Biochemist: The target is a DUF3074 domain-containing protein from Agaricomycetes: MSAPLDFKQLLGLHPSSETLAKHISSLTALASITEAAVPEVKSYPDVVYFNYYVLGLSLMFKPINGYKPKTGLLRDQLKDVDVVVDGIDIYNVPKPKTGSASESKFKSTYASCPISPVVLTLSHGSTNKNAEPRPSHFEVKPETTGKEFVETMGEPDRKGGGAGPSSGSIGIWCEWSKDGVMVEFGGDESRGPQAWERGKDAVWKIISIFPPKTD

The starting minibinder is: MISSEDIYEILLEIIKKQGDEELLEYLLDVYEHGNKSREFKKSLKVIIKEINISEEEKEFLKYILKKA

In silico complex, binder last:
Amino acid sequence: MSAPLDFKQLLGLHPSSETLAKHISSLTALASITEAAVPEVKSYPDVVYFNYYVLGLSLMFKPINGYKPKTGLLRDQLKDVDVVVDGIDIYNVPKPKTGSASESKFKSTYASCPISPVVLTLSHGSTNKNAEPRPSHFEVKPETTGKEFVETMGEPDRKGGGAGPSSGSIGIWCEWSKDGVMVEFGGDESRGPQAWERGKDAVWKIISIFPPKTD
Amino acid sequence: MISSEDIYEILLEIIKKQGDEELLEYLLDVYEHGNKSREFKKSLKVIIKEINISEEEKEFLKYILKKA
Repeated sequence: MSAPLDFKQLLGLHPSSETLAKHISSLTALASITEAAVPEVKSYPDVVYFNYYVLGLSLMFKPINGYKPKTGLLRDQLKDVDVVVDGIDIYNVPKPKTGSASESKFKSTYASCPISPVVLTLSHGSTNKNAEPRPSHFEVKPETTGKEFVETMGEPDRKGGGAGPSSGSIGIWCEWSKDGVMVEFGGDESRGPQAWERGKDAVWKIISIFPPKTD
Repeated sequence: MISSEDIYEILLEIIKKQGDEELLEYLLDVYEHGNKSREFKKSLKVIIKEINISEEEKEFLKYILKKA
């Protein structure tokens, strides 16, 4: 039995890395997709995105060595050696909570990532002096809620979103900086004036994995 | 109080009025991608530098963003 894929292994890799290609191939196989997973490449001065819509995955590359990508590069124009993975977005397209399934007018362009559970490696050390030590890993399922994240990972050290009446509001997000994890929650529970009260029941929409931060 | 999302909406309105399709695509991608904690504000700052507005207006928007 092969070991689970660990998305953190992608951090720091170049676009042409063999390890990255093997990871994408594994995801394609899990999704039962017969076509090669070719990402949409979107370059900007401070970031290059590789968007694997059918795999529910987006890779954020940061330029290094002073590289400033032009906007709109084609894949073969990108200087692979001068960008590294600095962020990984894993998408979960939530099912309707009640009633029969229905298509949403605002459905995501991403499919759900085919890996379940998503395994998060947690840093050692207590985040709550009154709690037992955290497990070394957290197995995140498609139905996992904000309550489960907090119970397992402890209190986030940064949070935001869920504010305001604006259409298309950003849902609640929580960051555990020392773990290199941010989670954005979806559904009606994560938006609007009552979002923080209802967010414990909100299902995760995006897990972002990045190099751990100490502050 | 002004949030990072409010600043996003201000930038969206400016860019749409100017008709800059490349910068519009950039702003929409920033909103689409998931790390709203750190990368959202960082990318908005880069976009402010690229907008065709006065330097005084850029400094004002960067100041507001820093406080958001």

All structures and binding effects here are predicted rather than measured.

What does the binder mutation E50H do?

Structural biologist: Glu50, in helix 3, has no consistent contact with the target. The mutation is predicted to be strongly deleterious. The variant cannot be placed reliably on the target, which the contacts don't explain.

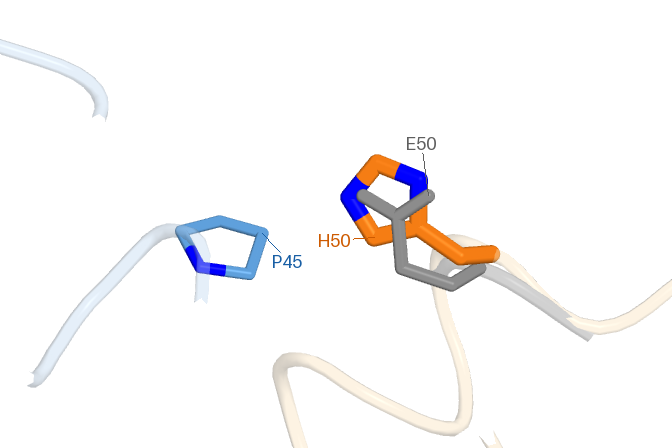
E50H overlaid on the earlier pose near target Pro45, with the old side chain gray, the new one orange and target residues blue. Each close-up shows one of several predicted models, with close polar atoms joined by dashes; the text goes by what most predictions agree on, which may be fewer bonds.

Biochemist: What about G34Q, in helix 2?

Structural biologist: Gly34 hydrogen-bonds through its backbone to target Asp89. The modelled interaction gets stronger, making this the best design so far. Gln34 hydrogen-bonds to target Tyr49 and rests against Met60, probably using surface that glycine cannot reach.

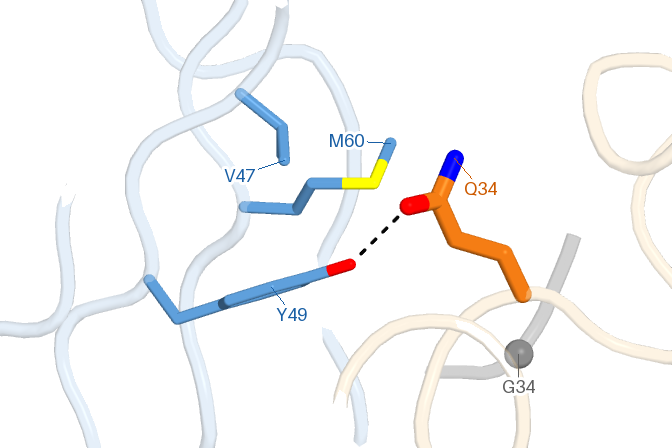
G34Q with target Val47, Tyr49 and Met60, the old binder overlaid on the new pose.

Biochemist: And shortening that side chain with Q34N?

Structural biologist: Gln34 spans target Tyr49 and Met60. The change is predicted to be deleterious, so glutamine stays. Asn34 only grazes both, suggesting that the amide needs the extra methylene to reach its partner.

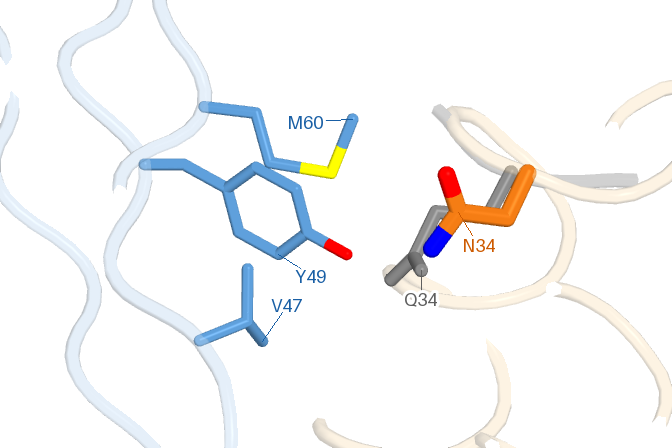
Q34N beside target Val47, Tyr49 and Met60.

Biochemist: How do K36P and K42G fare together?

Structural biologist: The binder's loop residue Lys36 contacts target Arg158, Trp173 and Met182 and forms a salt bridge with Glu184. Binder Lys42, in helix 3, has no stable partner. The modelled interaction gets much weaker, and neither mutation is kept. Pro36 retains only target Trp173, and binder Arg38 loses its salt bridge to target Glu175. Those lost charge pairs may contribute.

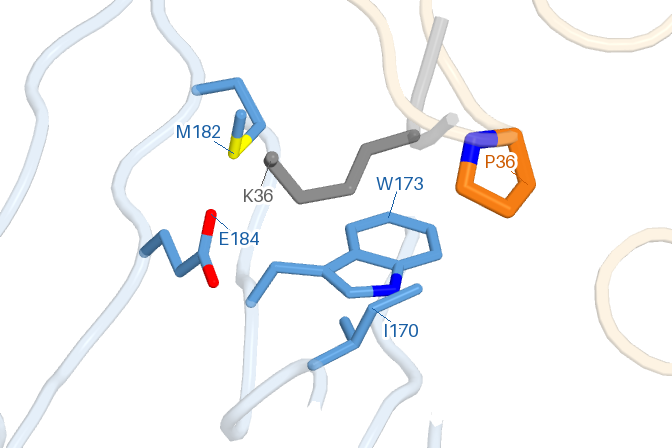
K36P among target Ile170, Trp173, Met182 and Glu184.

Biochemist: What happens with N35Y and E39T?

Structural biologist: Asn35, in the loop, brushes target Ile170, while Glu39, in helix 3, makes no lasting contact. The pair is predicted to be beneficial and is carried forward. Tyr35 lies against target Ile170 and hydrogen-bonds to Glu184; Thr39 lightly touches target Met60 and Asp86. The ring may bury nonpolar surface, and threonine may ease repulsion from that aspartate, but their contributions cannot be separated.

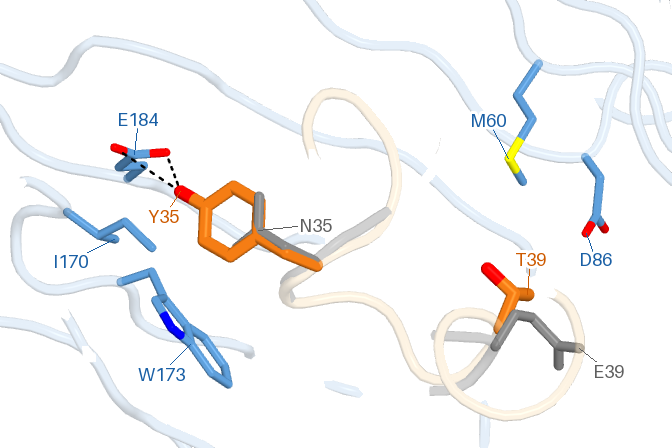
N35Y and E39T with target Met60, Asp86, Ile170 and Glu184.

Biochemist: And K36P with K42G on this background?

Structural biologist: Lys36 still contacts target Arg158, Trp173, Met182 and Glu184, and binder Lys42 grazes target Asp46. This time the modelled interaction strengthens, so both mutations join the best design so far. Pro36 keeps the backbone hydrogen bond to target Arg158 and nestles against Ile170, Trp173 and Met182. Proline restricts the backbone, so its fit plausibly depends on neighbors, here binder Tyr35 and Thr39.

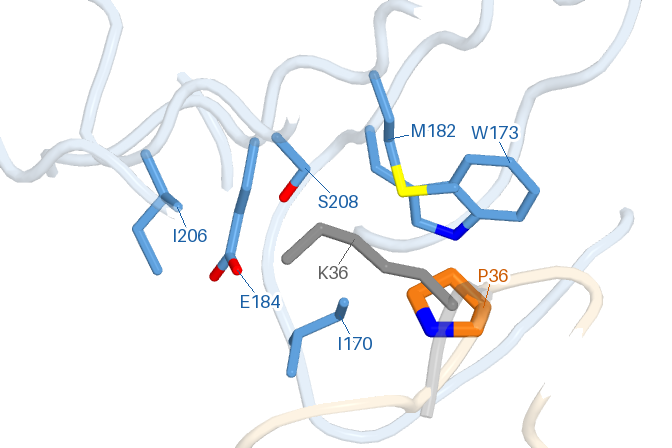
K36P with target Ile170, Trp173, Met182 and Glu184.

Biochemist: What do E5Y and S37E do?

Structural biologist: Glu5, in helix 1, touches target Gly168 and hydrogen-bonds to the Ser169 backbone. The loop's Ser37 skims target Arg158 and Met182. The prediction is strongly deleterious. Tyr5 finds no steady partner, and although Glu37 pairs with target Arg158, the binder shifts and its Gln34 loses its contacts. A new salt bridge apparently cannot make up for that.

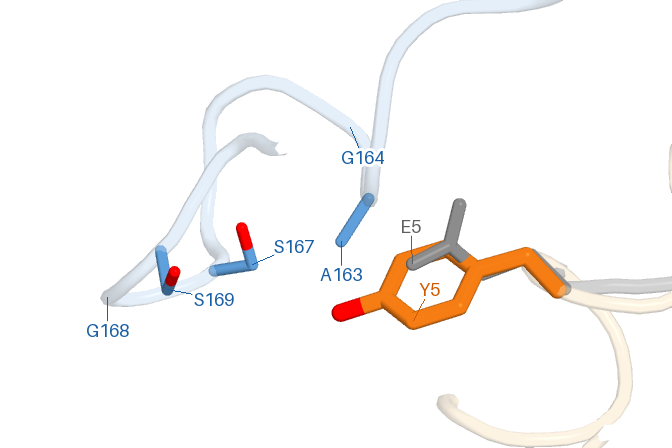
E5Y near target Ser167, Gly168 and Ser169.

Biochemist: How about Q34M with S43H?

Structural biologist: Gln34 engages target Tyr49 and Met60, and Ser43, in helix 3, hydrogen-bonds to target Asp46. This variant has a far weaker modelled interaction. His43 preserves its hydrogen bond, whereas Met34 touches the same partners without one. That loss is a plausible cause, though histidine's bulk could also matter.

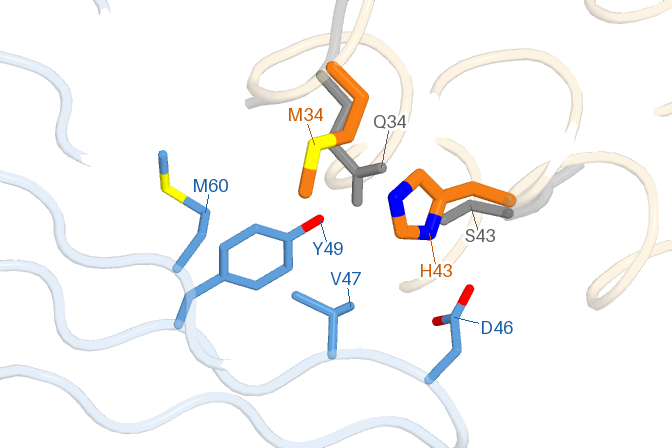
Q34M and S43H with target Asp46, Tyr49 and Met60.

Biochemist: And Y31R with Y35N?

Structural biologist: Tyr31, in helix 2, hydrogen-bonds to target Ser169, and Tyr35 covers target Ile170. Together the mutations are predicted to be highly deleterious. The binder moves, with Arg31 now against target Ile170 and Asn35 hydrogen-bonded to target Glu175. Binder Gln34 and Pro36 both lose contacts, so one or both tyrosines may help seat this region.

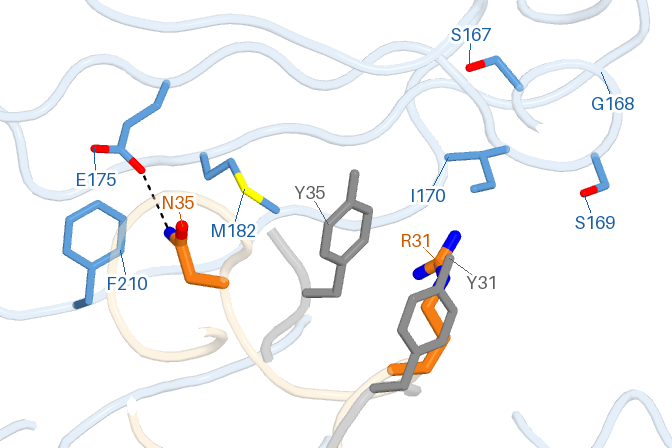
Y31R and Y35N with target Ser169, Ile170 and Glu175.

Biochemist: What comes of E5N and R38Y?

Structural biologist: Glu5 meets target Gly168 and Ser169. The loop's Arg38 forms a salt bridge with target Glu175 and a hydrogen bond with Ser177, while lying against the positively charged Arg158 and Lys213. The modelled interaction weakens sharply. In an altered pose, Asn5 touches target Gly164, and Tyr38 meets target Met182, Ser208 and Phe210. Binder His33 and Gln34 lose hydrogen bonds. Arginine may anchor the loop despite the nearby like charges, but its effect isn't isolated.

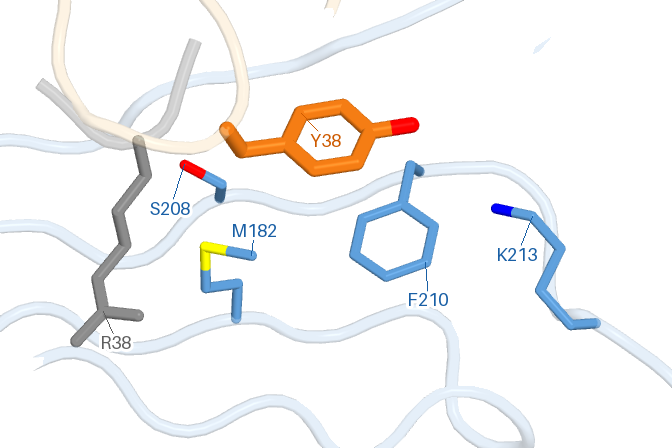
R38Y with target Met182, Ser208, Phe210 and Lys213, the old binder overlaid on the new pose.

Biochemist: What about Y26V alone?

Structural biologist: Tyr26, in helix 2, lies against target Tyr44 and Pro45 and hydrogen-bonds to Asp46. Valine is predicted to be severely deleterious, leaving no dependable binding mode. It lacks both the broad ring and the hydroxyl, which this patch probably needs.

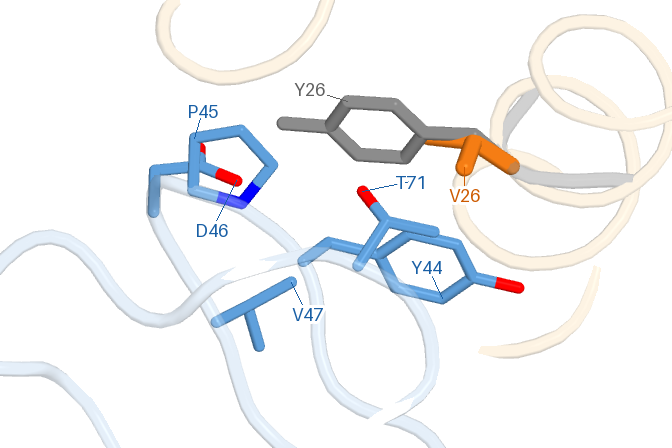
Y26V overlaid on the earlier pose beside target Tyr44, Pro45 and Asp46.

Biochemist: And Y31R paired with E32I?

Structural biologist: Tyr31 hydrogen-bonds to target Ser169, and its neighbor Glu32 just reaches target Tyr91 and Tyr110. The pair is predicted to be neutral and isn't kept. Arg31 hydrogen-bonds to the backbone of target Gly168, while Ile32 has no regular partner. This tolerance hints that losing binder Tyr35 was the larger problem in the earlier Y31R variant.

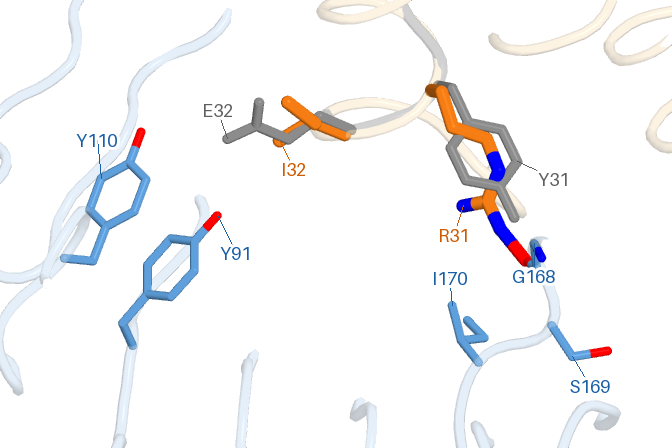
Y31R and E32I with target Tyr91, Tyr110, Gly168 and Ser169.

Biochemist: How do V30M and H33V behave?

Structural biologist: Both sit in helix 2. Val30 brushes target Tyr49, while His33 leans on that ring and hydrogen-bonds to target Ser58. The modelled interaction becomes much weaker, and no convincing placement emerges. Losing histidine's polar ring could be responsible, as could crowding by methionine.

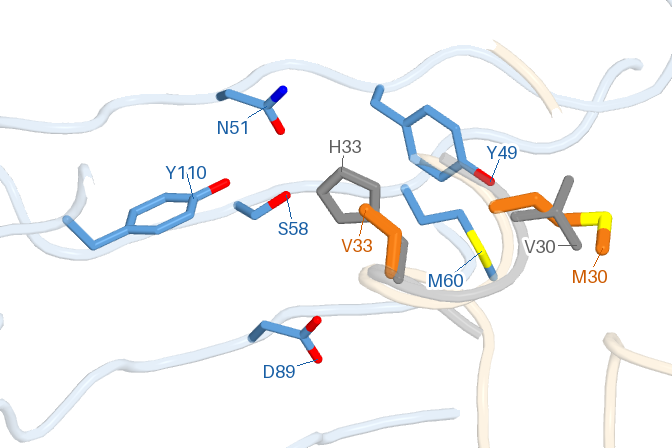
V30M and H33V overlaid on the earlier pose near target Tyr49, Asn51 and Ser58.

Biochemist: What about D29T with S37N?

Structural biologist: Asp29, in helix 2, forms a salt bridge with target Lys42, hydrogen-bonds to Tyr44 and touches Tyr49. Binder Ser37 has only glancing contact with target Arg158 and Met182. A large deleterious effect is predicted, with the binder's position left uncertain. I suspect the lost carboxylate, though the loop mutation may contribute.

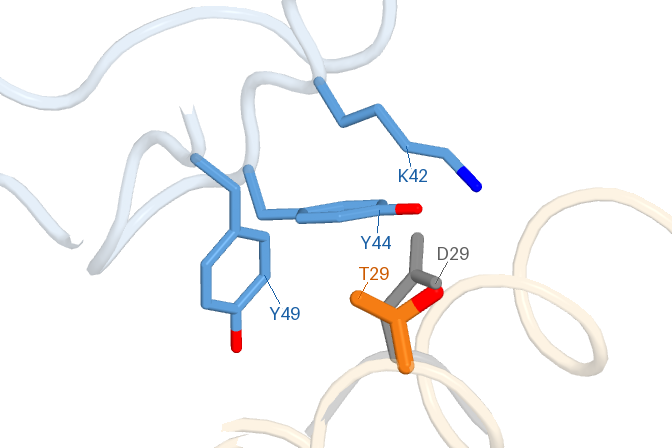
D29T overlaid on the earlier pose with target Lys42, Tyr44 and Tyr49.

Biochemist: And H33K?

Structural biologist: His33 bridges target Tyr49 and Ser58. With lysine, the modelled interaction gets far weaker. The binder shifts, and Lys33 scarcely reaches target Asn51. Like valine, lysine seems unable to replace a compact ring that both packs and hydrogen-bonds.

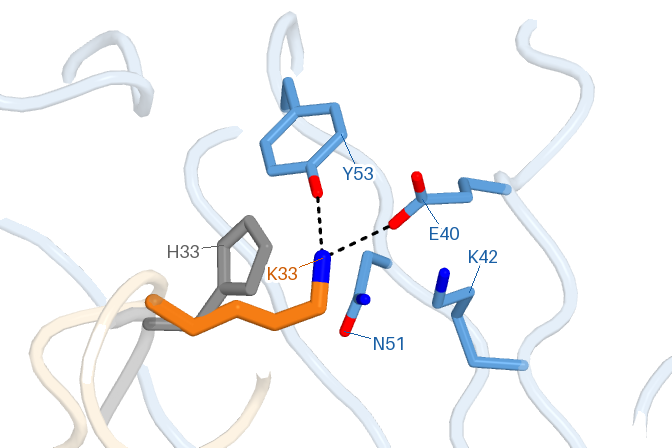
H33K with target Glu40, Lys42, Asn51 and Tyr53, the old binder overlaid on the new pose.

Biochemist: Which design is best overall?

Structural biologist: The one carrying G34Q, N35Y, K36P, E39T and K42G. Its modelled interaction is much stronger than the starting design's, and its interface is confidently predicted: MISSEDIYEILLEIIKKQGDEELLEYLLDVYEHQYPSRTFKGSLKVIIKEINISEEEKEFLKYILKKA

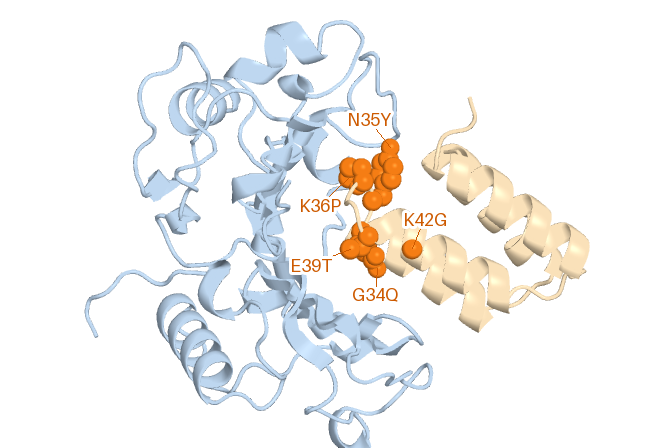
The final complex, with the target pale blue, the binder pale orange and side chains that differ from the start as orange spheres.

Biochemist: So what does this target want from a binder?

Structural biologist: Along binder helix 2, the predictions favor side chains that both pack and hydrogen-bond. That means tyrosine at 26 against target Tyr44 and Asp46, histidine at 33 between target Tyr49 and Ser58, and glutamine at 34 reaching target Tyr49 and Met60. An acid at 29, facing target Lys42, probably helps too.

In the binder loop, the evidence comes from paired mutations. It favors tyrosine at 35 on target Ile170 and arginine at 38 beside target Glu175. Proline at 36, against target Trp173 and Met182, is favored together with binder Gly42, but only once Tyr35 and Thr39 are present.

The predictions argue against shortening binder Gln34, removing the rings at 26 or 33, and gaining contacts at the cost of shifting the pose. They also favor keeping binder Glu50, even though it has no consistent partner on the target.